# Notebook: a three-stranded minibinder against a SnoaL-like domain protein

The target was a SnoaL-like domain-containing protein from Flavobacteriales; the chain shown may be one domain of it. Every structure and every binding change below was computed by a prediction model, and nothing was measured in the lab.

Target sequence: MSISCVNDSSPQVIGSSYNQDGEKSDVVAGPDNIVGVWETYIDAHNSRDVDGIRALNADVFSAYGSAAEVVEGSDAHIEFLTQWFEANNPRWKINWAISNTGESLNGTISDYVTAGHEVTLNVDGEDITLYQVIDAMIADGKVVTFNVFQQERGQPSSE

Starting binder sequence: MKVEFAKFLMPGAMLVIVVVEDGERKISVSVYIPFFDEEPTQEEIEEANKLYRKLKKKLKKFIKEYGENLTEEELREKMKEVLGLN

The starting design was an 86-residue minibinder, and it served as the first working design. Its first strand ran alongside the target strand formed by Ala68 to Glu72, with binder Phe5 and Lys7 making backbone hydrogen bonds to target Glu72 and Val70. Binder Glu4, at the head of that strand, reached the start of a target helix at Ser74, Asp75 and Ala76. Binder Ala6, Phe8 and Leu9 packed along the target strand and the loop before it. From strand 2, Ile17 and Val19 lay against the helix, at Glu79 and Phe80 and at Asp75 and Ala76. Around the edges were polar contacts: binder Lys26 with Asp75, Ser30 with Gln83, and Tyr52 and Lys56 with Glu72.

Trial 1. The first candidate carried E4D, on binder strand 1. Glu4 had packed on target Gly73 and Asp75, and its side chain had hydrogen-bonded to the backbone of Ser74, Asp75 and Ala76, despite sitting near the like charge of Asp75. E4D, compared with the working design, was predicted to preserve affinity for the target, and it was not carried forward. Asp4 kept the side-chain hydrogen bonds to the backbone of Asp75 and Ala76. The likely reason is that the shorter acid still offered the same kind of polar group.

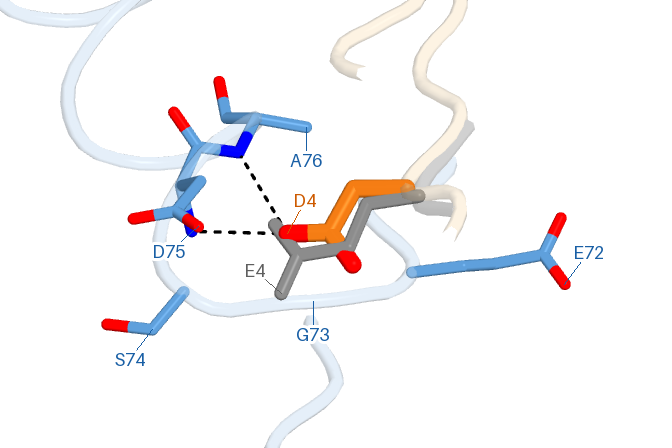
Close-up of E4D, with the old side chain in gray, the new one in orange and target residues Glu72, Gly73, Ser74, Asp75 and Ala76 in blue. In every panel, a dashed line is a polar contact in that particular model; the discussion ignores those that don't recur across predictions.

Trial 2. The next swap was S30A, on binder strand 3, where Ser30 had hydrogen-bonded to target Gln83. With S30A introduced, the predicted affinity of the binder for the target fell, so the working design stayed as it was. Ala30 made only slight contact with Gln83. Alanine has no polar side-chain group, so the lost hydrogen bond probably accounts for the drop.

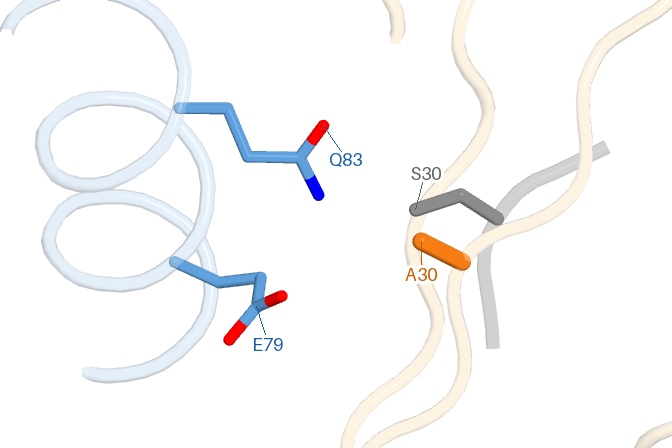
Close-up of S30A, with target residues Glu79 and Gln83.

Trial 3. Two swaps came together, A6W and E21N. Ala6, in the middle of strand 1, had packed on target Val71; Glu21, on strand 2, had sat near the like charge of Asp75. The paired substitution was predicted to reduce affinity for the target by a wide margin, and it was set aside. The model could not settle on a placement for this binder, so there were no new contacts to read. The large Trp6 may have been too bulky beside the target strand, though this candidate alone could not separate the two swaps.

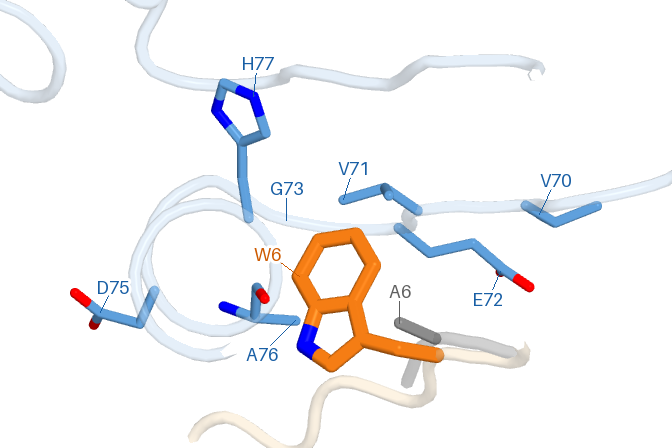
Close-up of A6W, the variant laid onto the earlier design's pose, with target residues Val70, Val71, Glu72, Gly73, Asp75, Ala76 and His77.

Trial 4. The swap was L9F, near the end of binder strand 1, where Leu9 had packed on target Ala67. Log entry for L9F: binder predicted to be tighter than the working design. It became the new working design. Phe9 packed on Ala68 instead, and binder Tyr32 gained a hydrogen bond to Gln83, while Lys7 no longer packed on Val70. The larger, greasy ring probably suited the small, nonpolar alanine surface.

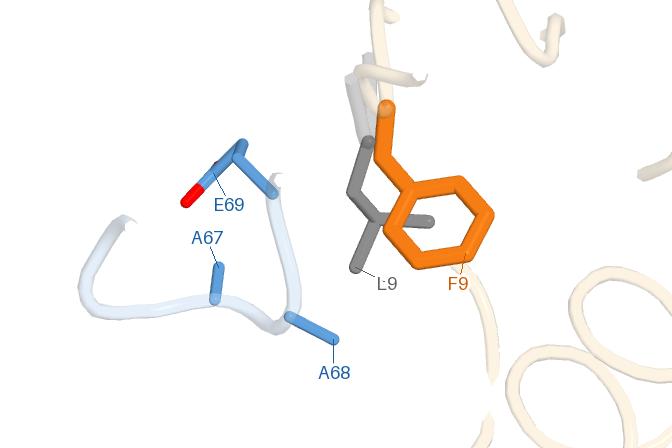
Close-up of L9F, with target residues Ala67, Ala68 and Glu69.

Trial 5. F8L changed the neighboring residue on strand 1. Phe8 had packed on target Glu69, Val71 and Phe80. Predicted binding to the target, given F8L, stayed level, and the swap was not kept. Leu8 touched the same three residues. Leucine is also greasy, which may be why the aromatic ring was not missed.

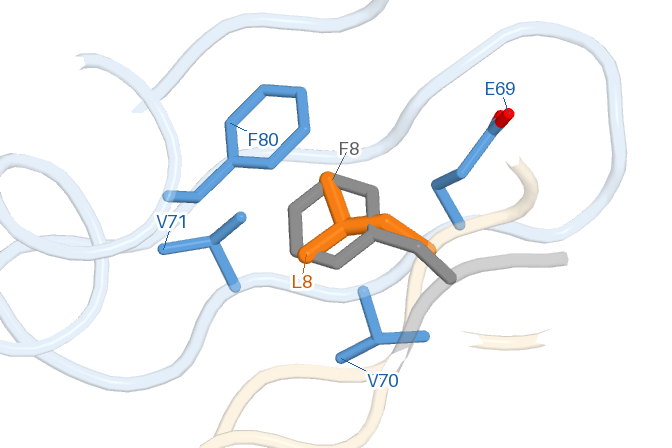
Close-up of F8L, with target residues Glu69, Val70, Val71 and Phe80.

Trial 6. A6F was tried alone, at the position where Ala6 packed on target Val71. A6F, compared with the working design, was predicted to reduce affinity for the target severely, and it was dropped. No reliable placement came out of the model. With no second swap to share the blame, the size of the phenylalanine was the likely problem: alanine is far smaller, and the space next to Val71 appeared tight.

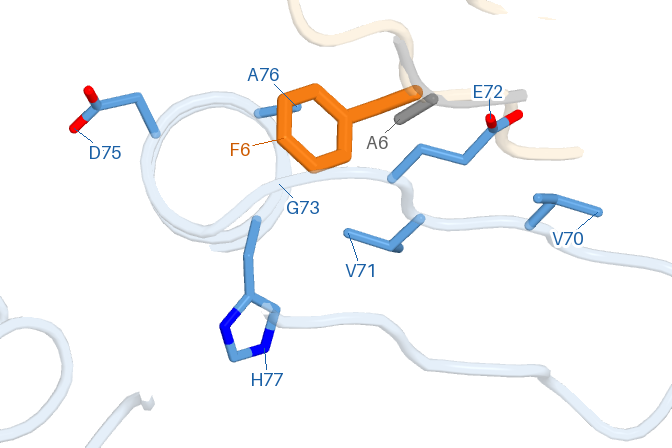
Close-up of A6F, the variant laid onto the earlier design's pose, with target residues Val70, Val71, Glu72, Gly73, Asp75, Ala76 and His77.

Trial 7. This candidate paired E4N with F5H, both at the start of strand 1. Glu4 had made side-chain hydrogen bonds to the backbone of target residues Ser74 to Ala76, and Phe5 had made a backbone hydrogen bond with Glu72. With E4N and F5H introduced, the predicted affinity fell a long way, and the working design was unchanged. Yet Asn4 kept all three backbone contacts, His5 kept its own bond with Glu72, and binder Tyr52 newly packed on Val70. Only Val19 lost ground, at Ala76. These contacts do not explain so large a loss, and the two swaps could not be told apart here.

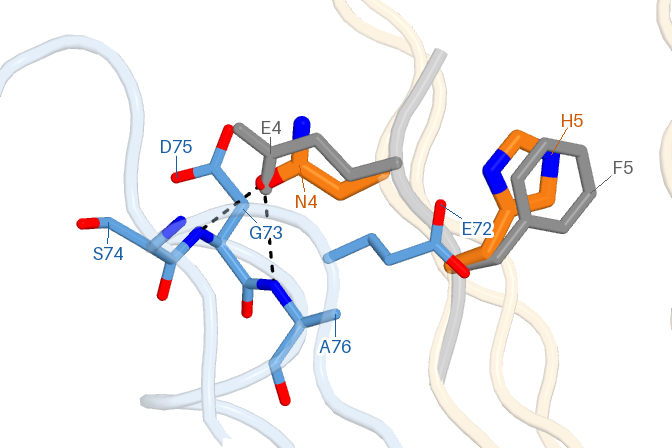
Close-up of E4N and F5H, with target residues Glu72, Gly73, Ser74, Asp75 and Ala76.

Trial 8. I17V was a trim on strand 2, where Ile17 had packed on target Glu79 and Phe80. The I17V substitution was predicted to be neutral with respect to affinity for the target, and it was not adopted. Val17 packed on the same two residues, while binder Phe8 shifted its packing from Val71 to Trp84. Valine is only slightly smaller and just as greasy, which probably explains the small effect.

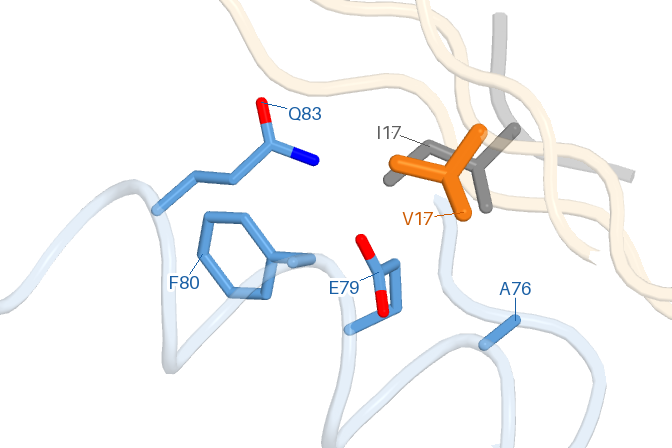
Close-up of I17V, with target residues Ala76, Glu79, Phe80 and Gln83.

Trial 9. E4M and A6W were introduced together. Glu4 had held the backbone of target residues Ser74 to Ala76, and Ala6 had packed on Val71. Log entry for E4M with A6W: binder predicted to be far looser than the working design. The pair was discarded. Again no dependable placement emerged. A bulky aromatic at position 6 is the likelier culprit, given the result for A6F, but the loss of the acid at position 4 could have contributed.

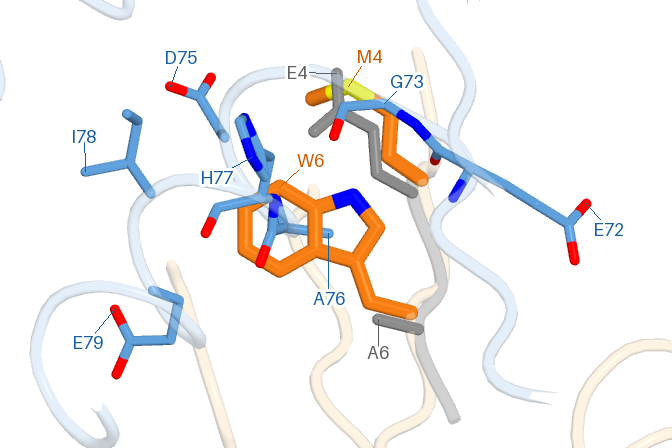
Close-up of E4M and A6W, the variant laid onto the earlier design's pose, with target residues Glu72, Gly73, Asp75, Ala76, His77, Ile78 and Glu79.

Trial 10. F8S returned to position 8, where Phe8 packed on target Glu69, Val71 and Phe80. Predicted binding to the target, given F8S, rose, and the candidate became the working design. Ser8 packed only on Phe80. Fewer contacts do not explain a gain, so the cause was left open; at the least, a large greasy side chain did not seem to be needed here.

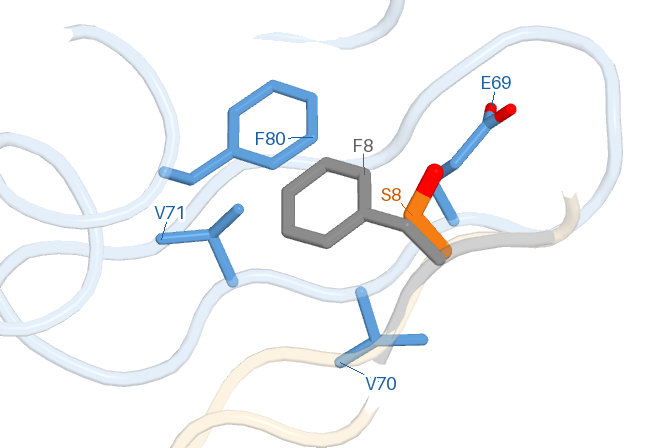
Close-up of F8S, with target residues Glu69, Val70, Val71 and Phe80.

Trial 11. F9P and E21N arrived as a pair. Phe9 had packed on target Ala68, and Glu21 had sat near the like charge of Asp75. F9P with E21N, compared with the working design, was predicted to enhance affinity for the target, and both were carried forward. Pro9 packed on Ala68 and Glu69, Asn21 hydrogen-bonded to Asp75, and binder Ser28 gained a hydrogen bond to Glu79; Lys7 lost its side-chain bond to the backbone of Ala68. Replacing a repelling charge with a neutral polar group probably helped, but the pair did not show how much each swap gave.

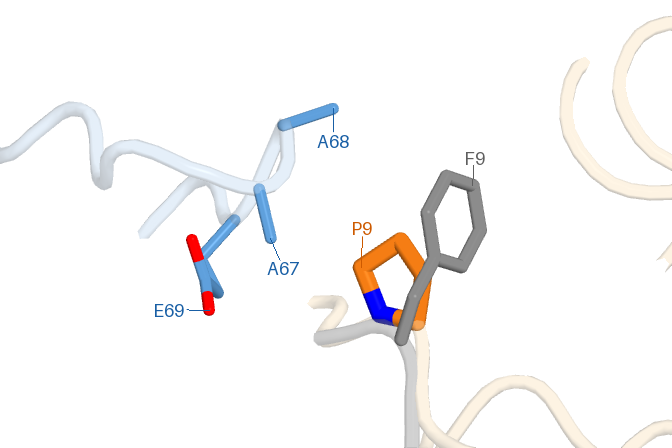
Close-up of F9P, with target residues Ala67, Ala68 and Glu69.

Trial 12. I17R put a long, charged side chain on strand 2 in place of Ile17, which packed on target Glu79 and Phe80. With I17R introduced, the predicted affinity fell drastically, and the swap was rejected. The model gave no trustworthy placement. Arginine's charge and length probably suited this greasy contact poorly, even with the acid of Glu79 nearby.

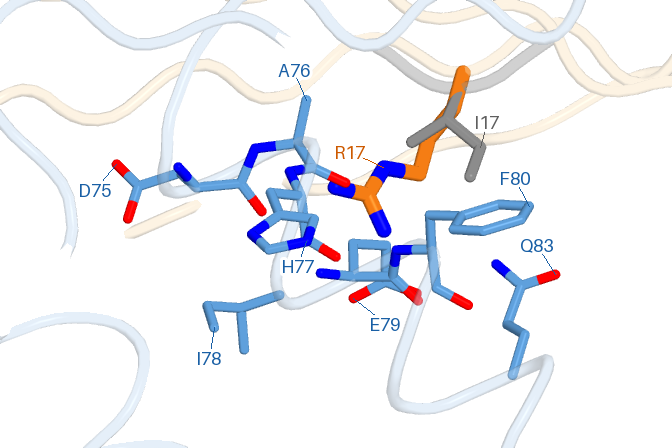
Close-up of I17R, the variant laid onto the earlier design's pose, with target residues Asp75, Ala76, His77, Ile78, Glu79, Phe80 and Gln83.

Trial 13. P9F restored the earlier phenylalanine, and L15V came with it. Pro9 had packed on target Ala68 and Glu69; Leu15, on strand 2, had only grazed Gln83. The paired substitution was predicted to be neutral with respect to affinity for the target, and the working design stood. Phe9 packed on Ala68, Val15 made the same faint contact, Lys7 regained its bond to the backbone of Ala68, and Ser28 lost its bond to Glu79. Proline and phenylalanine both offer nonpolar surface, which may be why they appeared interchangeable at position 9.

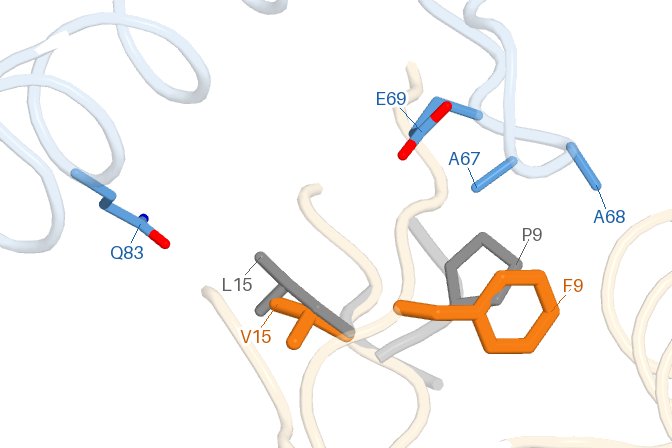
Close-up of P9F and L15V, with target residues Ala67, Ala68, Glu69 and Gln83.

Trial 14. K26N and Y52N changed two polar anchors. Lys26, on strand 3, had formed a salt bridge with target Asp75, although it also sat near the like charge of Arg54; Tyr52, on helix 1, had hydrogen-bonded to Glu72. Log entry for K26N with Y52N: binder predicted to be far looser than the working design. Neither swap was kept. The model found no convincing placement. Asparagine carries no charge to pair with Asp75, a plausible part of the loss, but the share due to each swap stayed unknown.

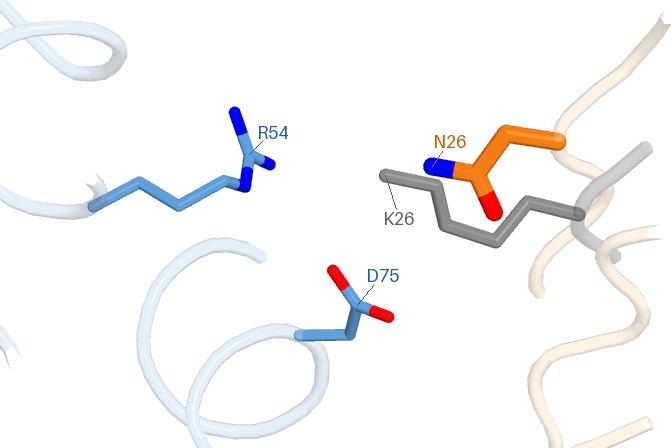
Close-up of K26N, the variant laid onto the earlier design's pose, with target residues Arg54 and Asp75.

Trial 15. F5H was tested alone, where Phe5 made its backbone hydrogen bond with target Glu72. Predicted binding to the target, given F5H, dropped steeply, and the swap was abandoned. The binder moved in its modelled pose, His5 held no lasting contact, and Pro9 and Ser28 lost theirs with Ala68 and Glu79. Histidine is more polar than phenylalanine, so the ring of Phe5 may have supported the binder's own fold, but the target contacts do not show this directly.

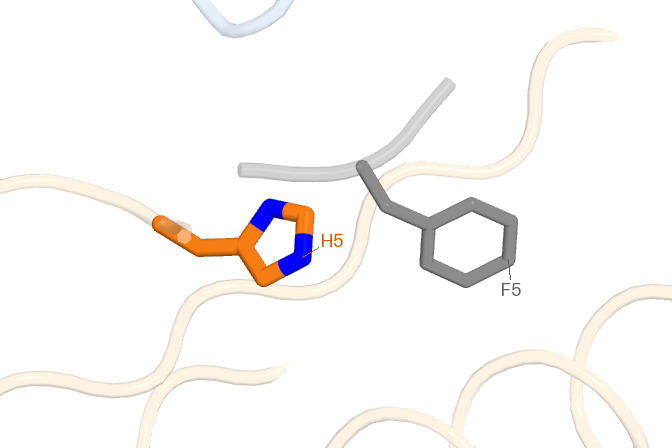
Close-up of F5H, the old binder laid onto the new pose, with no target residue close enough to be drawn.

Trial 16. P9K and I17S were combined. Pro9 had packed on target Ala68 and Glu69, and Ile17 on Glu79 and Phe80. P9K with I17S, compared with the working design, was predicted to reduce affinity for the target greatly, and the pair was not carried forward. No firm placement resulted. Both swaps replaced nonpolar side chains with polar ones, which probably weakened the packing, though their effects could not be separated.

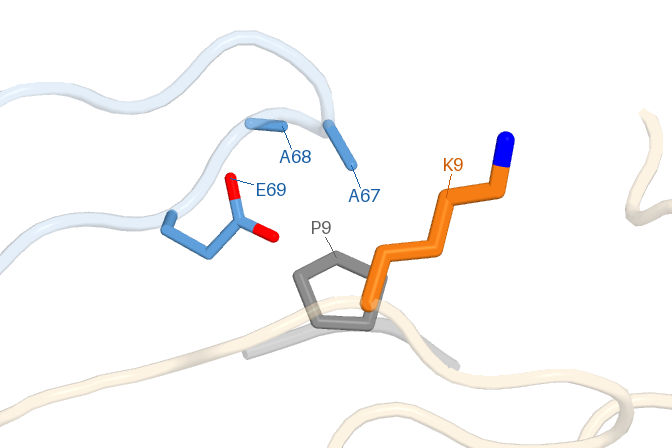
Close-up of P9K, with target residues Ala67, Ala68 and Glu69.

Trial 17. N21R and K26H were made together. Asn21 had hydrogen-bonded to target Asp75, and Lys26 had formed a salt bridge with the same residue. With N21R and K26H introduced, the predicted affinity held steady, and the working design was retained. Arg21 formed a salt bridge with Asp75 while lying near the like charge of Arg54; His26 kept no lasting contact. The positive charge facing Asp75 had in effect moved from one strand to the next, which may explain the balance.

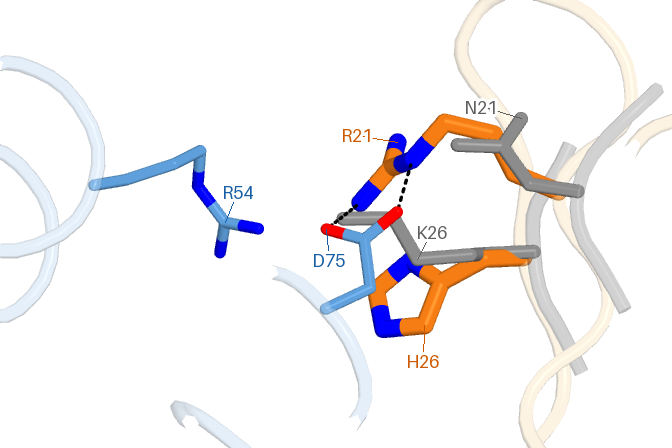
Close-up of N21R and K26H, with target residues Arg54 and Asp75.

Trial 18. The candidate carried V19N and K56N. Val19, on strand 2, had packed on target Asp75, and Lys56, on helix 1, had packed on Glu72 and formed a salt bridge with it. The paired substitution was predicted to reduce affinity for the target very strongly, and it was not kept. The model again failed to place the binder with confidence. Asparagine cannot replace the charge of Lys56, a likely contributor, but V19N may have mattered as much.

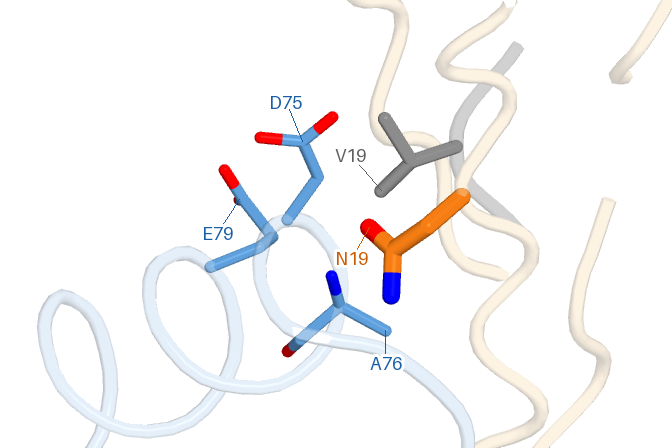
Close-up of V19N, the variant laid onto the earlier design's pose, with target residues Asp75, Ala76 and Glu79.

The best design overall was the one set in Trial 11. It differed from the start by F8S, L9P and E21N, and was predicted to bind far more tightly than the starting design.

Final binder sequence: MKVEFAKSPMPGAMLVIVVVNDGERKISVSVYIPFFDEEPTQEEIEEANKLYRKLKKKLKKFIKEYGENLTEEELREKMKEVLGLN

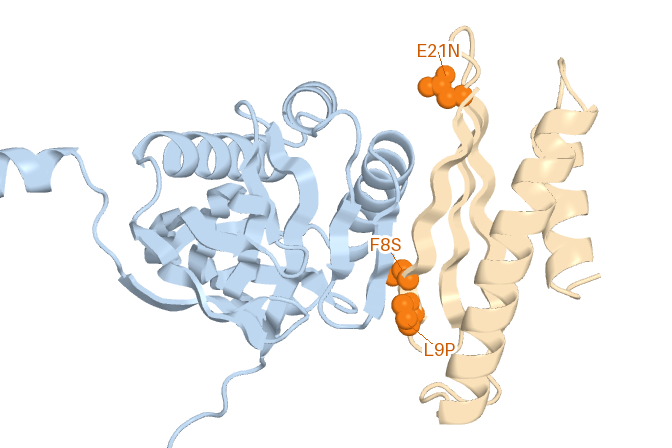
The whole final complex, with the target in pale blue, the binder in pale orange and the side chains that differ from the start as orange spheres.

What the predictions favored was a binder strand laid along target residues Ala68 to Glu72, with a small residue at position 6: phenylalanine alone was severely costly there, and both candidates with tryptophan failed too. Position 5 favored phenylalanine over histidine, for reasons the contacts left unclear. Position 4 accepted either acid, holding the backbone at the start of the target helix; its neutral replacements were tried only beside other damaging swaps, so they remain unjudged.

Against Glu79 and Phe80, position 17 called for a greasy, branched side chain: isoleucine or valine served, arginine did not, and serine failed in a pair. Position 8 did not need bulk, and serine was favored over phenylalanine. Position 9 did well with phenylalanine or proline, while lysine there was seen only in a failed pair.

Around the rim, the target's acids favored polar or positive partners. Near Asp75, asparagine or arginine at position 21 looked preferable to glutamate, with a positive charge kept at position 21 or 26. Lys56 and Tyr52 faced Glu72 and are best kept, as is Val19 beside Asp75, although none of these three was tested alone. Ser30 earned its place through its hydrogen bond to Gln83. The changes to avoid were large aromatics at position 6, a charge at position 17, and the loss of the hydrogen bond at position 30.